# Designing an antibody Fv against RelE

The target was the bacterial addiction module toxin RelE.

Target sequence: MKPTRRHKQFKKHFKIRIVPNKKLILQFQECLILFKAGHRGYLLNDHALTGKLAGKRAFSVAGNIRVVYEETEDVITFLDIGSHNQVYR

Starting design: VH: EVQLVESGGGVVQPGGSLRLSCAASGFTIKYSYMHWVRQAPGKGLEWVSVISGDGGSTYYADSVKGRFSISRDDSKNSLYLQMNSLRTEDTALYYCAKEKLEFNSATDRYDSIILVWGQGTTVTVSS VL: QSVLTQPPSASGTPGQRVTISCSGSSSNIGSYAVNWYQQLPGTAPKLLIYSNKYRPSGVPDRFSGSKSGTSASLAISGLQSEDEADYYCAALENIYGWVFGGGTKLTVL

A model of the two together, with the target as the first chain:
């Protein structure tokens, strides 16, 4: 598994958007386990993004919650987490 | 300095009501799970209630459910416990407490910790 | 809700090792991390061990914790007179509610 890093924006938005609701934390942890195990297809709805987010990818956590990330040859960087409207605008 | 300060305790008769307050300083309670924990004289710790970081969910110990109501006002950095239909077994020192979620790198999971405690406010329910 | 079971008392002499047990169930200790608190007379509880075995900054390394199945243990090596206190284990019972042990009064002889 490539090393993963968390961008400052991801950490900030995780604290304000996810931490206040423990069900979302549990759902994120379950998805992170799948993601690190390489299960990125249908289970996570992992997909490339377009437009101003071209070159980035997203996967689903719960309901309308998405993680936006960038993958290079050497590292995966989690860029943002939040609702569809919060992360894609 | 990180501090939680409880107030509003006192002496009441059975069936009475009290409202406890807890003021935080040196940190914000916003986003954190906040708890009330009580300790009867000479007895152990008993969890009473929690309110979620977003304020949307509240949970209570069976012994107080339907009688106590937890609330928060993040703009005042304060936590409250409305206690109704008080009974003699509610006599205790009431602590306000802040939960922290700590990432455990050995398990890749978040663990819960009741980390910051106030010094408590005494409630006595006596005839 | 479930009460975690601790011995009501424990004792030792300075320099000895003392252990305090904490027994729970699959719904609490079996599913969630165990924390330990020290309560000195007339004071609020202080976090001593979190996530079964880790010490917060400022807690001496003579305090250690462990967990196996539905049981946990706090060990105090090199016992000192200031260790005389009440000790509580704690865990979640579900993602929201906490349960505490009944407490162990440690006497340093």
């Amino acid at each position: 598994m490539k090393p993963t890093r968390r961008h400052k924006q991801f950490k900030k938005h995780f604290k304000i958007r996810i931490v206040p609701n423990k069900k979302l934390i549990l759902q994120f942890q379950e998805c992170l386990i799948l993601f690190k195990a390489g299960h990125r297809g249908y289970l996570l709805n992992d997909h490339a993004l377009t437009g101003k987010l071209a070159g980035k990818r997203a996967f689903s956590v719960a309901g309308n919650i998405r993680v936006v990330y960038e993958e290079t040859e050497d590292v995966i960087t989690f860029l943002d987490i939040g609702s569809h409207n919060q992360v894609y605008r | 300095e990180v501090q939680l300060v409880e107030s509003g305790g006192g002496v009441v008769q059975p069936g009475g009501s009290l409202r406890l307050s807890c003021a935080a300083s040196g940190f914000t309670i916003k986003y954190s799970y906040m708890h009330w924990v009580r300790q009867a004289p000479g007895k152990g710790l008993e969890w009473v209630s929690v309110i979620s970081g977003d304020g949307g969910s509240t949970y209570y110990a069976d012994s107080v459910k339907g009688r106590f109501s937890i609330s928060r006002d993040d703009s005042k950095n304060s936590l409250y416990l409305q206690m109704n239909s008080l009974r003699t077994e509610d006599t205790a020192l009431y602590y306000c407490a802040k939960e922290k979620l700590e990432f455990n790198s050995a398990t890749d999971r978040y663990d819960s910790i009741i980390l910051v405690w106030g010094q408590g406010t005494t409630v006595t329910v006596s005839s | 809700q479930s009460v975690l079971t601790q011995p009501p008392s424990a004792s030792g002499t300075p320099g000895q090792r003392v252990t305090i047990s904490c027994s729970g169930s699959s719904s609490n200790i079996g599913s969630y991390a165990v924390n330990w608190y020290q309560q000195l007379p007339g004071t609020a509880p202080k976090l001593l061990i979190y996530s079964n075995k880790y010490r917060p900054s400022g807690v001496p390394d003579r305090f250690s914790g462990s967990k196996s199945g539905t049981s946990a243990s706090l060990a105090i090596s090199g016992l000192q007179s200031e260790d005389e206190a009440d000790y509580y284990c704690a865990a979640l019972e579900n993602i929201y509610g906490w349960v505490f042990g009944g407490g162990t009064k440690l006497t340093v002889l």

Every structure and every effect on binding described here was computed, and none was measured.

## Around the target's P20 loop

We began with H:D54R, and predicted affinity decreased. (H: and L: mark the binder's heavy and light chains, each numbered sequentially, and target residues have no prefix.) The aspartate in CDR-H2 had only grazed the loop residues P20 and N21. With arginine, the complex could not be placed reliably. A long, positive side chain may have been awkward near a lysine-rich stretch of the target, and the starting design remained the current lead.

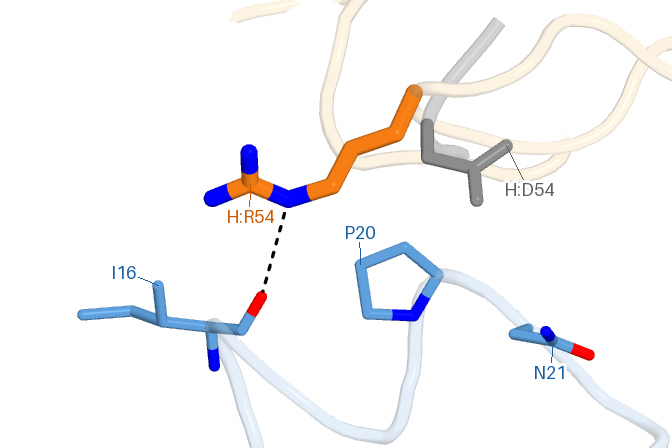
H:D54R beside I16, P20 and N21, with the old side chain in gray, the new one in orange and target residues in blue. In every panel, a dashed line is a polar contact in that particular model; the text goes by what most predictions agree on, which may be fewer bonds.

With H:Y33R, in CDR-H1, predicted affinity fell sharply. The tyrosine had lain against P20 and K22 and hydrogen-bonded to the K22 backbone. The variant gave no dependable structure, but we could infer two problems: the loss of a flat packing surface and a positive charge beside a lysine.

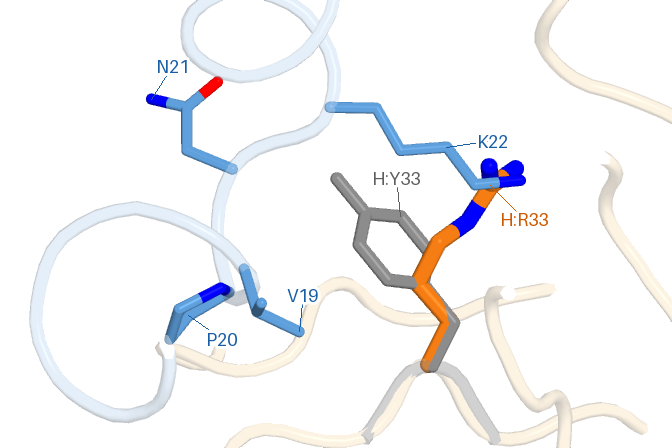
H:Y33R near V19, P20, N21 and K22, with the variant overlaid on the earlier design's pose.

H:G53W also brought a large decrease in predicted affinity. This CDR-H2 glycine had sat close enough to P20 for their backbones to share a hydrogen bond. Tryptophan left the binding geometry uncertain, perhaps because its double ring was too large for that gap.

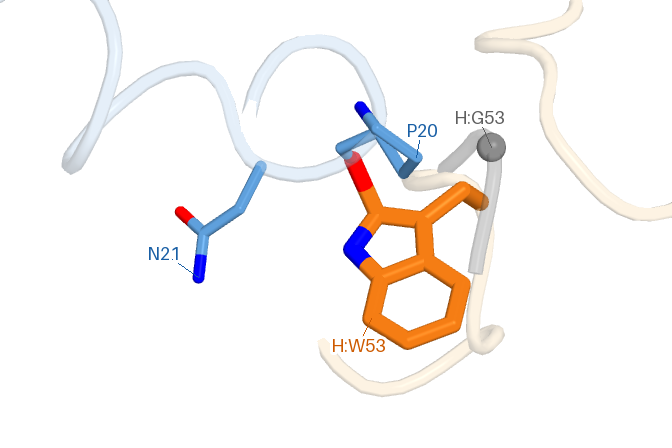
H:G53W next to P20 and N21.

## Along the helix from K22

In CDR-L3 we tried L:I95D, and predicted affinity dropped steeply. The isoleucine had packed against K22 and L26 while its backbone hydrogen-bonded to K22. An acid might seem a natural partner for lysine, yet no convincing complex emerged. Most likely this position needed nonpolar surface to cover the leucine and the lysine's hydrocarbon stem.

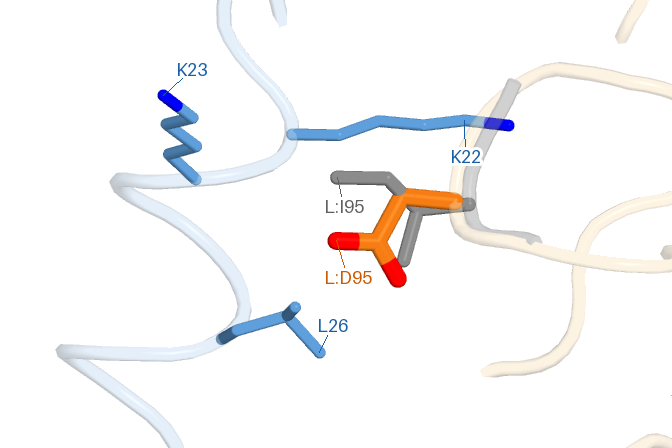
L:I95D near K22, K23 and L26, with the variant superimposed on the earlier design's pose.

H:R109T, in CDR-H3, left predicted affinity about the same. Threonine rested on Q29 as arginine had. Nearby, H:L101 shifted from I25 to K22, L:I95 reached K23, and H:Y110 picked up V19 but lost its backbone hydrogen bond to Q29. The arginine's charge appeared dispensable, but we kept the current lead.

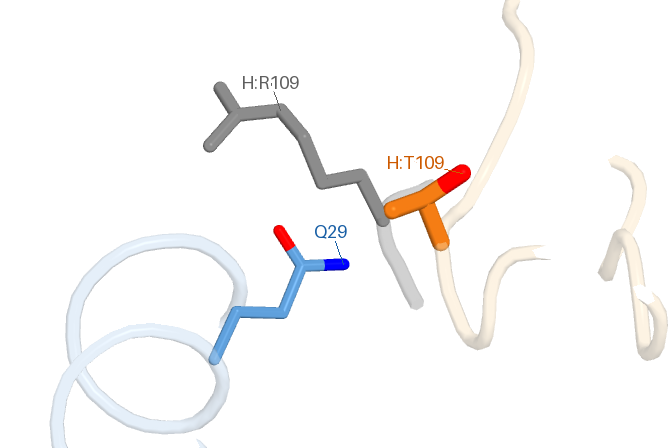
H:R109T beside Q29.

## The P20 loop and its neighbors

Back in CDR-H2, H:D54M decreased predicted affinity greatly. Methionine replaced the aspartate's faint touch on P20 and N21, and the model could not settle on a complex. So slight a contact did not explain so large a loss. Since methionine is neutral, positive charge could not be the whole story here, and the turn may have preferred a short polar residue.

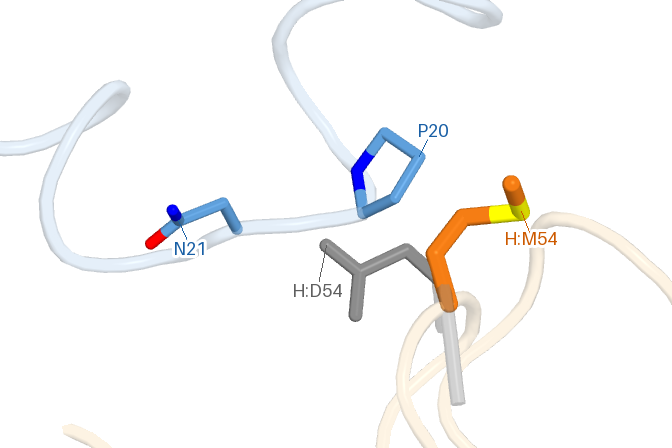
H:D54M near P20 and N21.

Predicted affinity held steady with H:L101F. This CDR-H3 leucine had packed on V19 and I25, and phenylalanine kept both while adding K22. Meanwhile H:S112 lost its hydrogen bond to K22. The extra packing may have been offset by that loss, and the change was not kept.

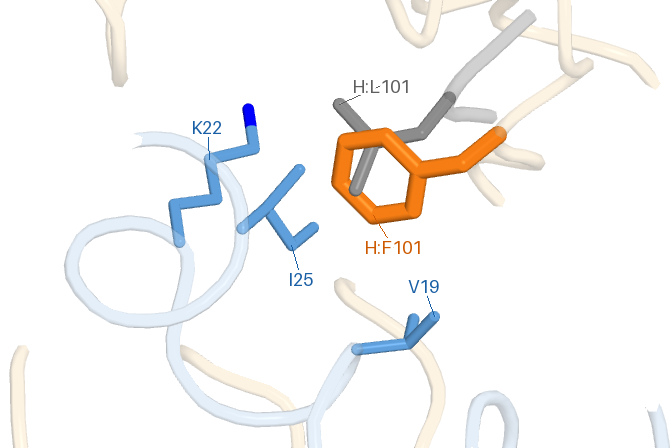
H:L101F among V19, K22 and I25.

H:Y31L likewise made little difference to predicted affinity. Leucine covered I16 and P20 from CDR-H1 just as tyrosine had, suggesting that this spot did not need a ring. Elsewhere, H:L101 traded I25 for K22, and the H:Y110 backbone lost its bond to Q29. We stayed with the starting design.

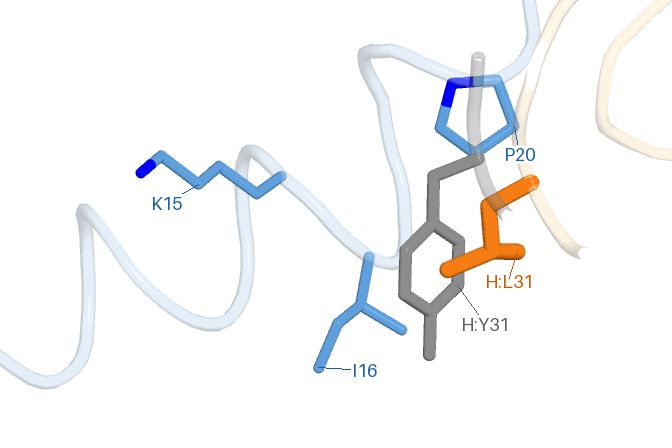
H:Y31L alongside K15, I16 and P20.

## CDR-H3 and the target's hydrophobic face

For H:R109L, predicted affinity was essentially unchanged, and the current lead stood. Leucine also leaned on Q29. Charged, polar and nonpolar side chains had now served about equally, so this contact probably demanded little of its partner's chemistry.

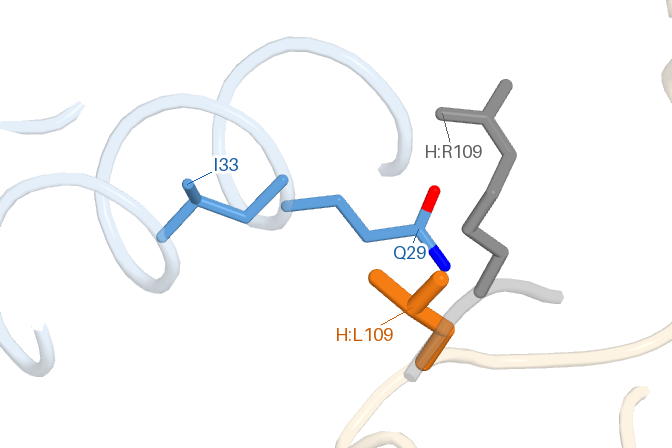
H:R109L near Q29 and I33.

With H:S105W, predicted affinity increased. The serine had made no consistent contact with the target. Tryptophan reached F10, F28 and L32 on the helices, along with F78 and the strand residue R6. A broad aromatic ring suits a cluster of phenylalanines and can also lie against an arginine, so the gain plausibly came from covering unused, largely hydrophobic surface. This variant became the current lead.

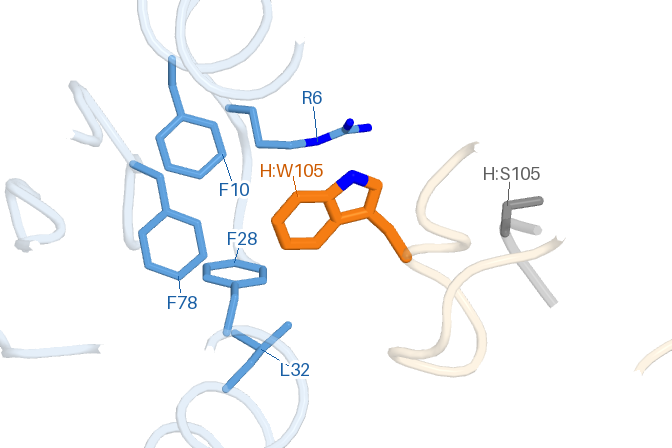
H:S105W with R6, F10, F28, L32 and F78, with the old binder overlaid on the new pose.

On that background, H:L101R caused a large decrease in predicted affinity. The leucine had been packed among V19, K22 and I25, whereas arginine yielded no trustworthy arrangement. It would presumably have put a positive charge against nonpolar residues and right beside K22.

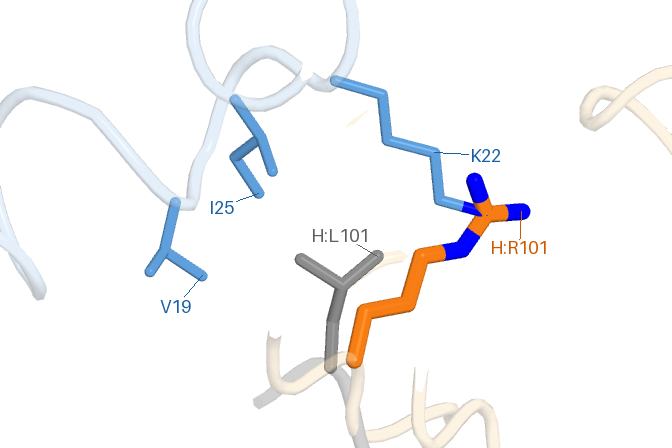
H:L101R near V19, K22 and I25, with the variant laid over the earlier design's pose.

Next came H:Y110M, which increased predicted affinity. In the current lead, tyrosine had packed on I25 and made a backbone hydrogen bond to Q29. Methionine preserved both and extended to K22 and L26, perhaps because a flexible nonpolar chain followed the helix better than a rigid ring.

The rest of the interface adjusted too. H:W105 gained F14 and L:Y96 gained K22, while H:Y31 left I16, L:I95 stopped packing on K22, and H:G53 lost its hydrogen bond to P20. We carried the methionine forward with the tryptophan.

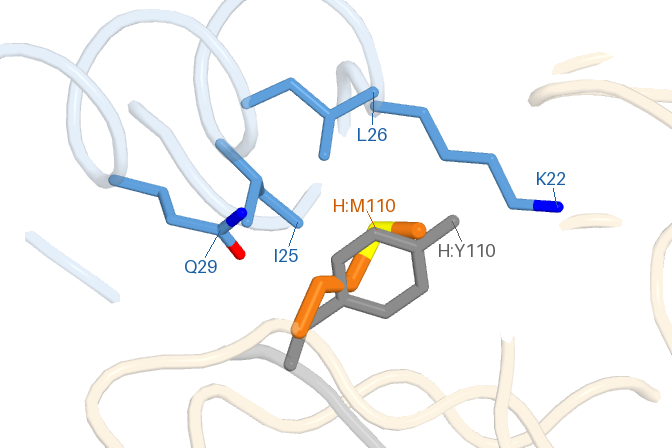
H:Y110M against K22, I25, L26 and Q29.

## From the CDR-H2 turn to Q29 and K36

H:D54N had no clear effect on predicted affinity and was not adopted. The aspartate had brushed P20 and N21, and asparagine made no lasting contact. Its tolerance, although in a newer background, suggested that a short polar side chain mattered more here than negative charge.

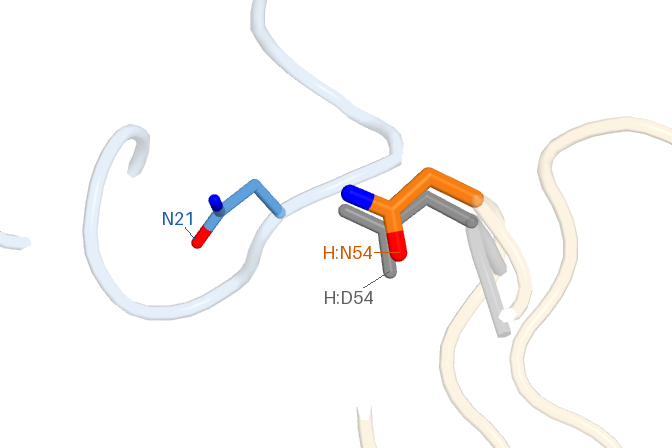
H:D54N near N21.

Predicted affinity decreased with H:M110T. Threonine retained I25, L26 and the backbone bond to Q29, and even added another hydrogen bond to Q29, while H:F103 gained I25. But it no longer reached K22. The new polar contact apparently did not repay the loss of methionine's longer nonpolar chain, so methionine stayed.

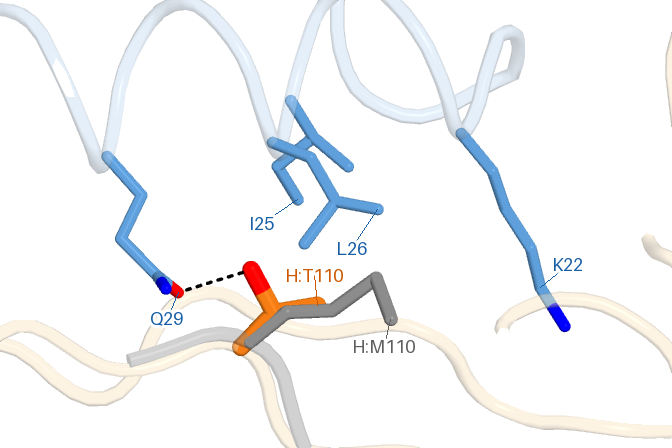
H:M110T beside K22, I25, L26 and Q29.

We then combined H:D54E, H:D108R, H:M110L and L:Y96S, and predicted affinity decreased substantially. Beforehand, H:D54 had skimmed the P20 loop, H:D108 had packed on L32 and K36 and formed a salt bridge with K36, H:M110 had spanned the helix, and L:Y96 had touched K22. No reliable complex was obtained afterward. Reversing the charge opposite K36 was a reasonable suspect, but the changes could not be judged separately, and none was kept.

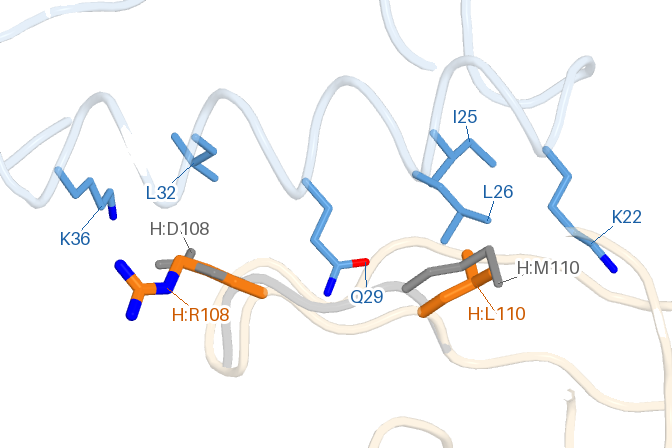
H:M110L and H:D108R with K22, I25, L26, Q29, L32 and K36.

## Around K22 and P20

H:L101T increased predicted affinity and gave us a new current lead. Leucine had by now been packing on K22 and I25, and threonine kept only K22. The contacts alone did not explain the gain. Phenylalanine had been tolerated earlier, so bulk was not forbidden, but with H:M110 now covering this stretch of helix, a smaller neutral neighbor may have fitted more comfortably.

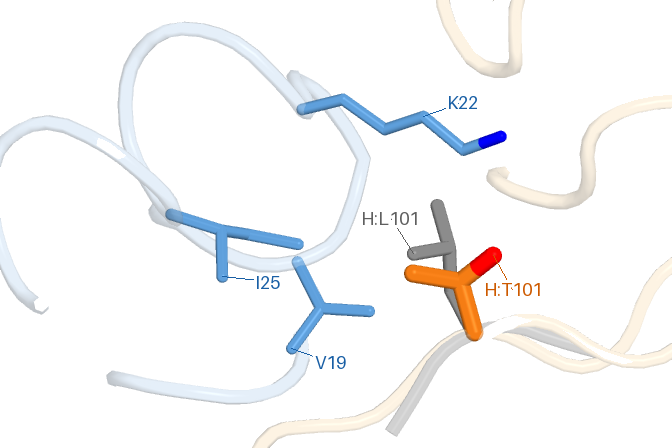
H:L101T near V19, K22 and I25.

Together, H:G53H, H:R109K, H:L115D and L:Y96F increased predicted affinity, and all were kept. Where glycine had only just reached P20, histidine packed on P20 and N21 and hydrogen-bonded to the P20 backbone. Its smaller, more polar ring may have fitted where tryptophan had not, though the background also differed.

H:K109 stayed on Q29, and H:D115, like the leucine before it, made no steady target contact. L:F96 packed on K23, whereas the tyrosine had by then lost regular contact with the target. H:E99 gained packing on K22, and H:D108 lost packing on K36 while keeping its salt bridge. No single change could be given the credit.

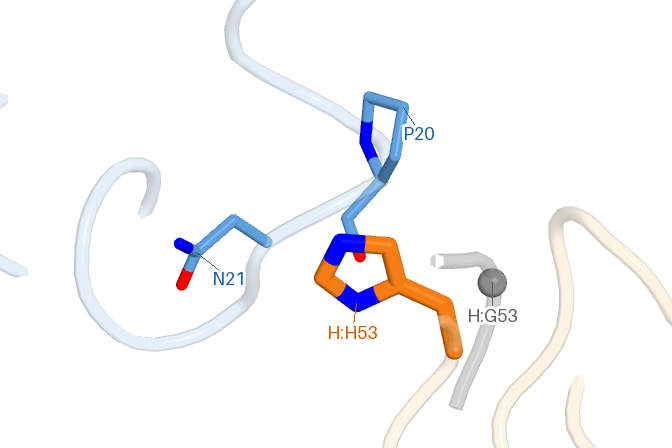
H:G53H beside P20 and N21.

## What this target wants from a binder

That variant was the best overall, with a confidently modelled interface and a predicted affinity far above that of the start. It carried H:G53H, H:L101T, H:S105W, H:R109K, H:Y110M, H:L115D and L:Y96F.

Final design: VH: EVQLVESGGGVVQPGGSLRLSCAASGFTIKYSYMHWVRQAPGKGLEWVSVISHDGGSTYYADSVKGRFSISRDDSKNSLYLQMNSLRTEDTALYYCAKEKTEFNWATDKMDSIIDVWGQGTTVTVSS VL: QSVLTQPPSASGTPGQRVTISCSGSSSNIGSYAVNWYQQLPGTAPKLLIYSNKYRPSGVPDRFSGSKSGTSASLAISGLQSEDEADYYCAALENIFGWVFGGGTKLTVL

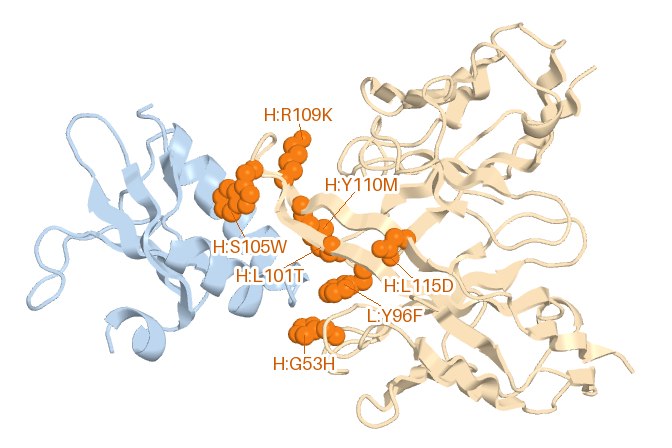
The whole final complex, with the target in pale blue, the binder in pale orange and side chains that differ from the start as orange spheres.

The predictions favored aromatic cover for the target's hydrophobic face, with H:W105 on R6, F10, F14 and F28, and H:F103 on F14, F28, Q29 and L32. Along K22, I25 and L26, they favored a long, flexible nonpolar chain, as in H:M110, with nonpolar L:I95 also covering L26 and a small neutral H:T101 beside K22.

Acids met the target's lysines in the modelled complex, H:E99 at K22 and H:D108 at K36, though neither was tested alone. H:Y33 hydrogen-bonded to the backbone at K22, and H:H53 to that at P20, the histidine being supported only as part of a combination. H:54 did best short and polar, while H:31 and H:109 tolerated the substitutions tried.

The predictions argued against arginine at H:33 or H:101 near K22, aspartate at L:95, tryptophan at H:53, long side chains at H:54, and shortening H:M110 to threonine. Overall, they favored bulk on the phenylalanine cluster and a close fit, without added positive charge, around P20 and K22.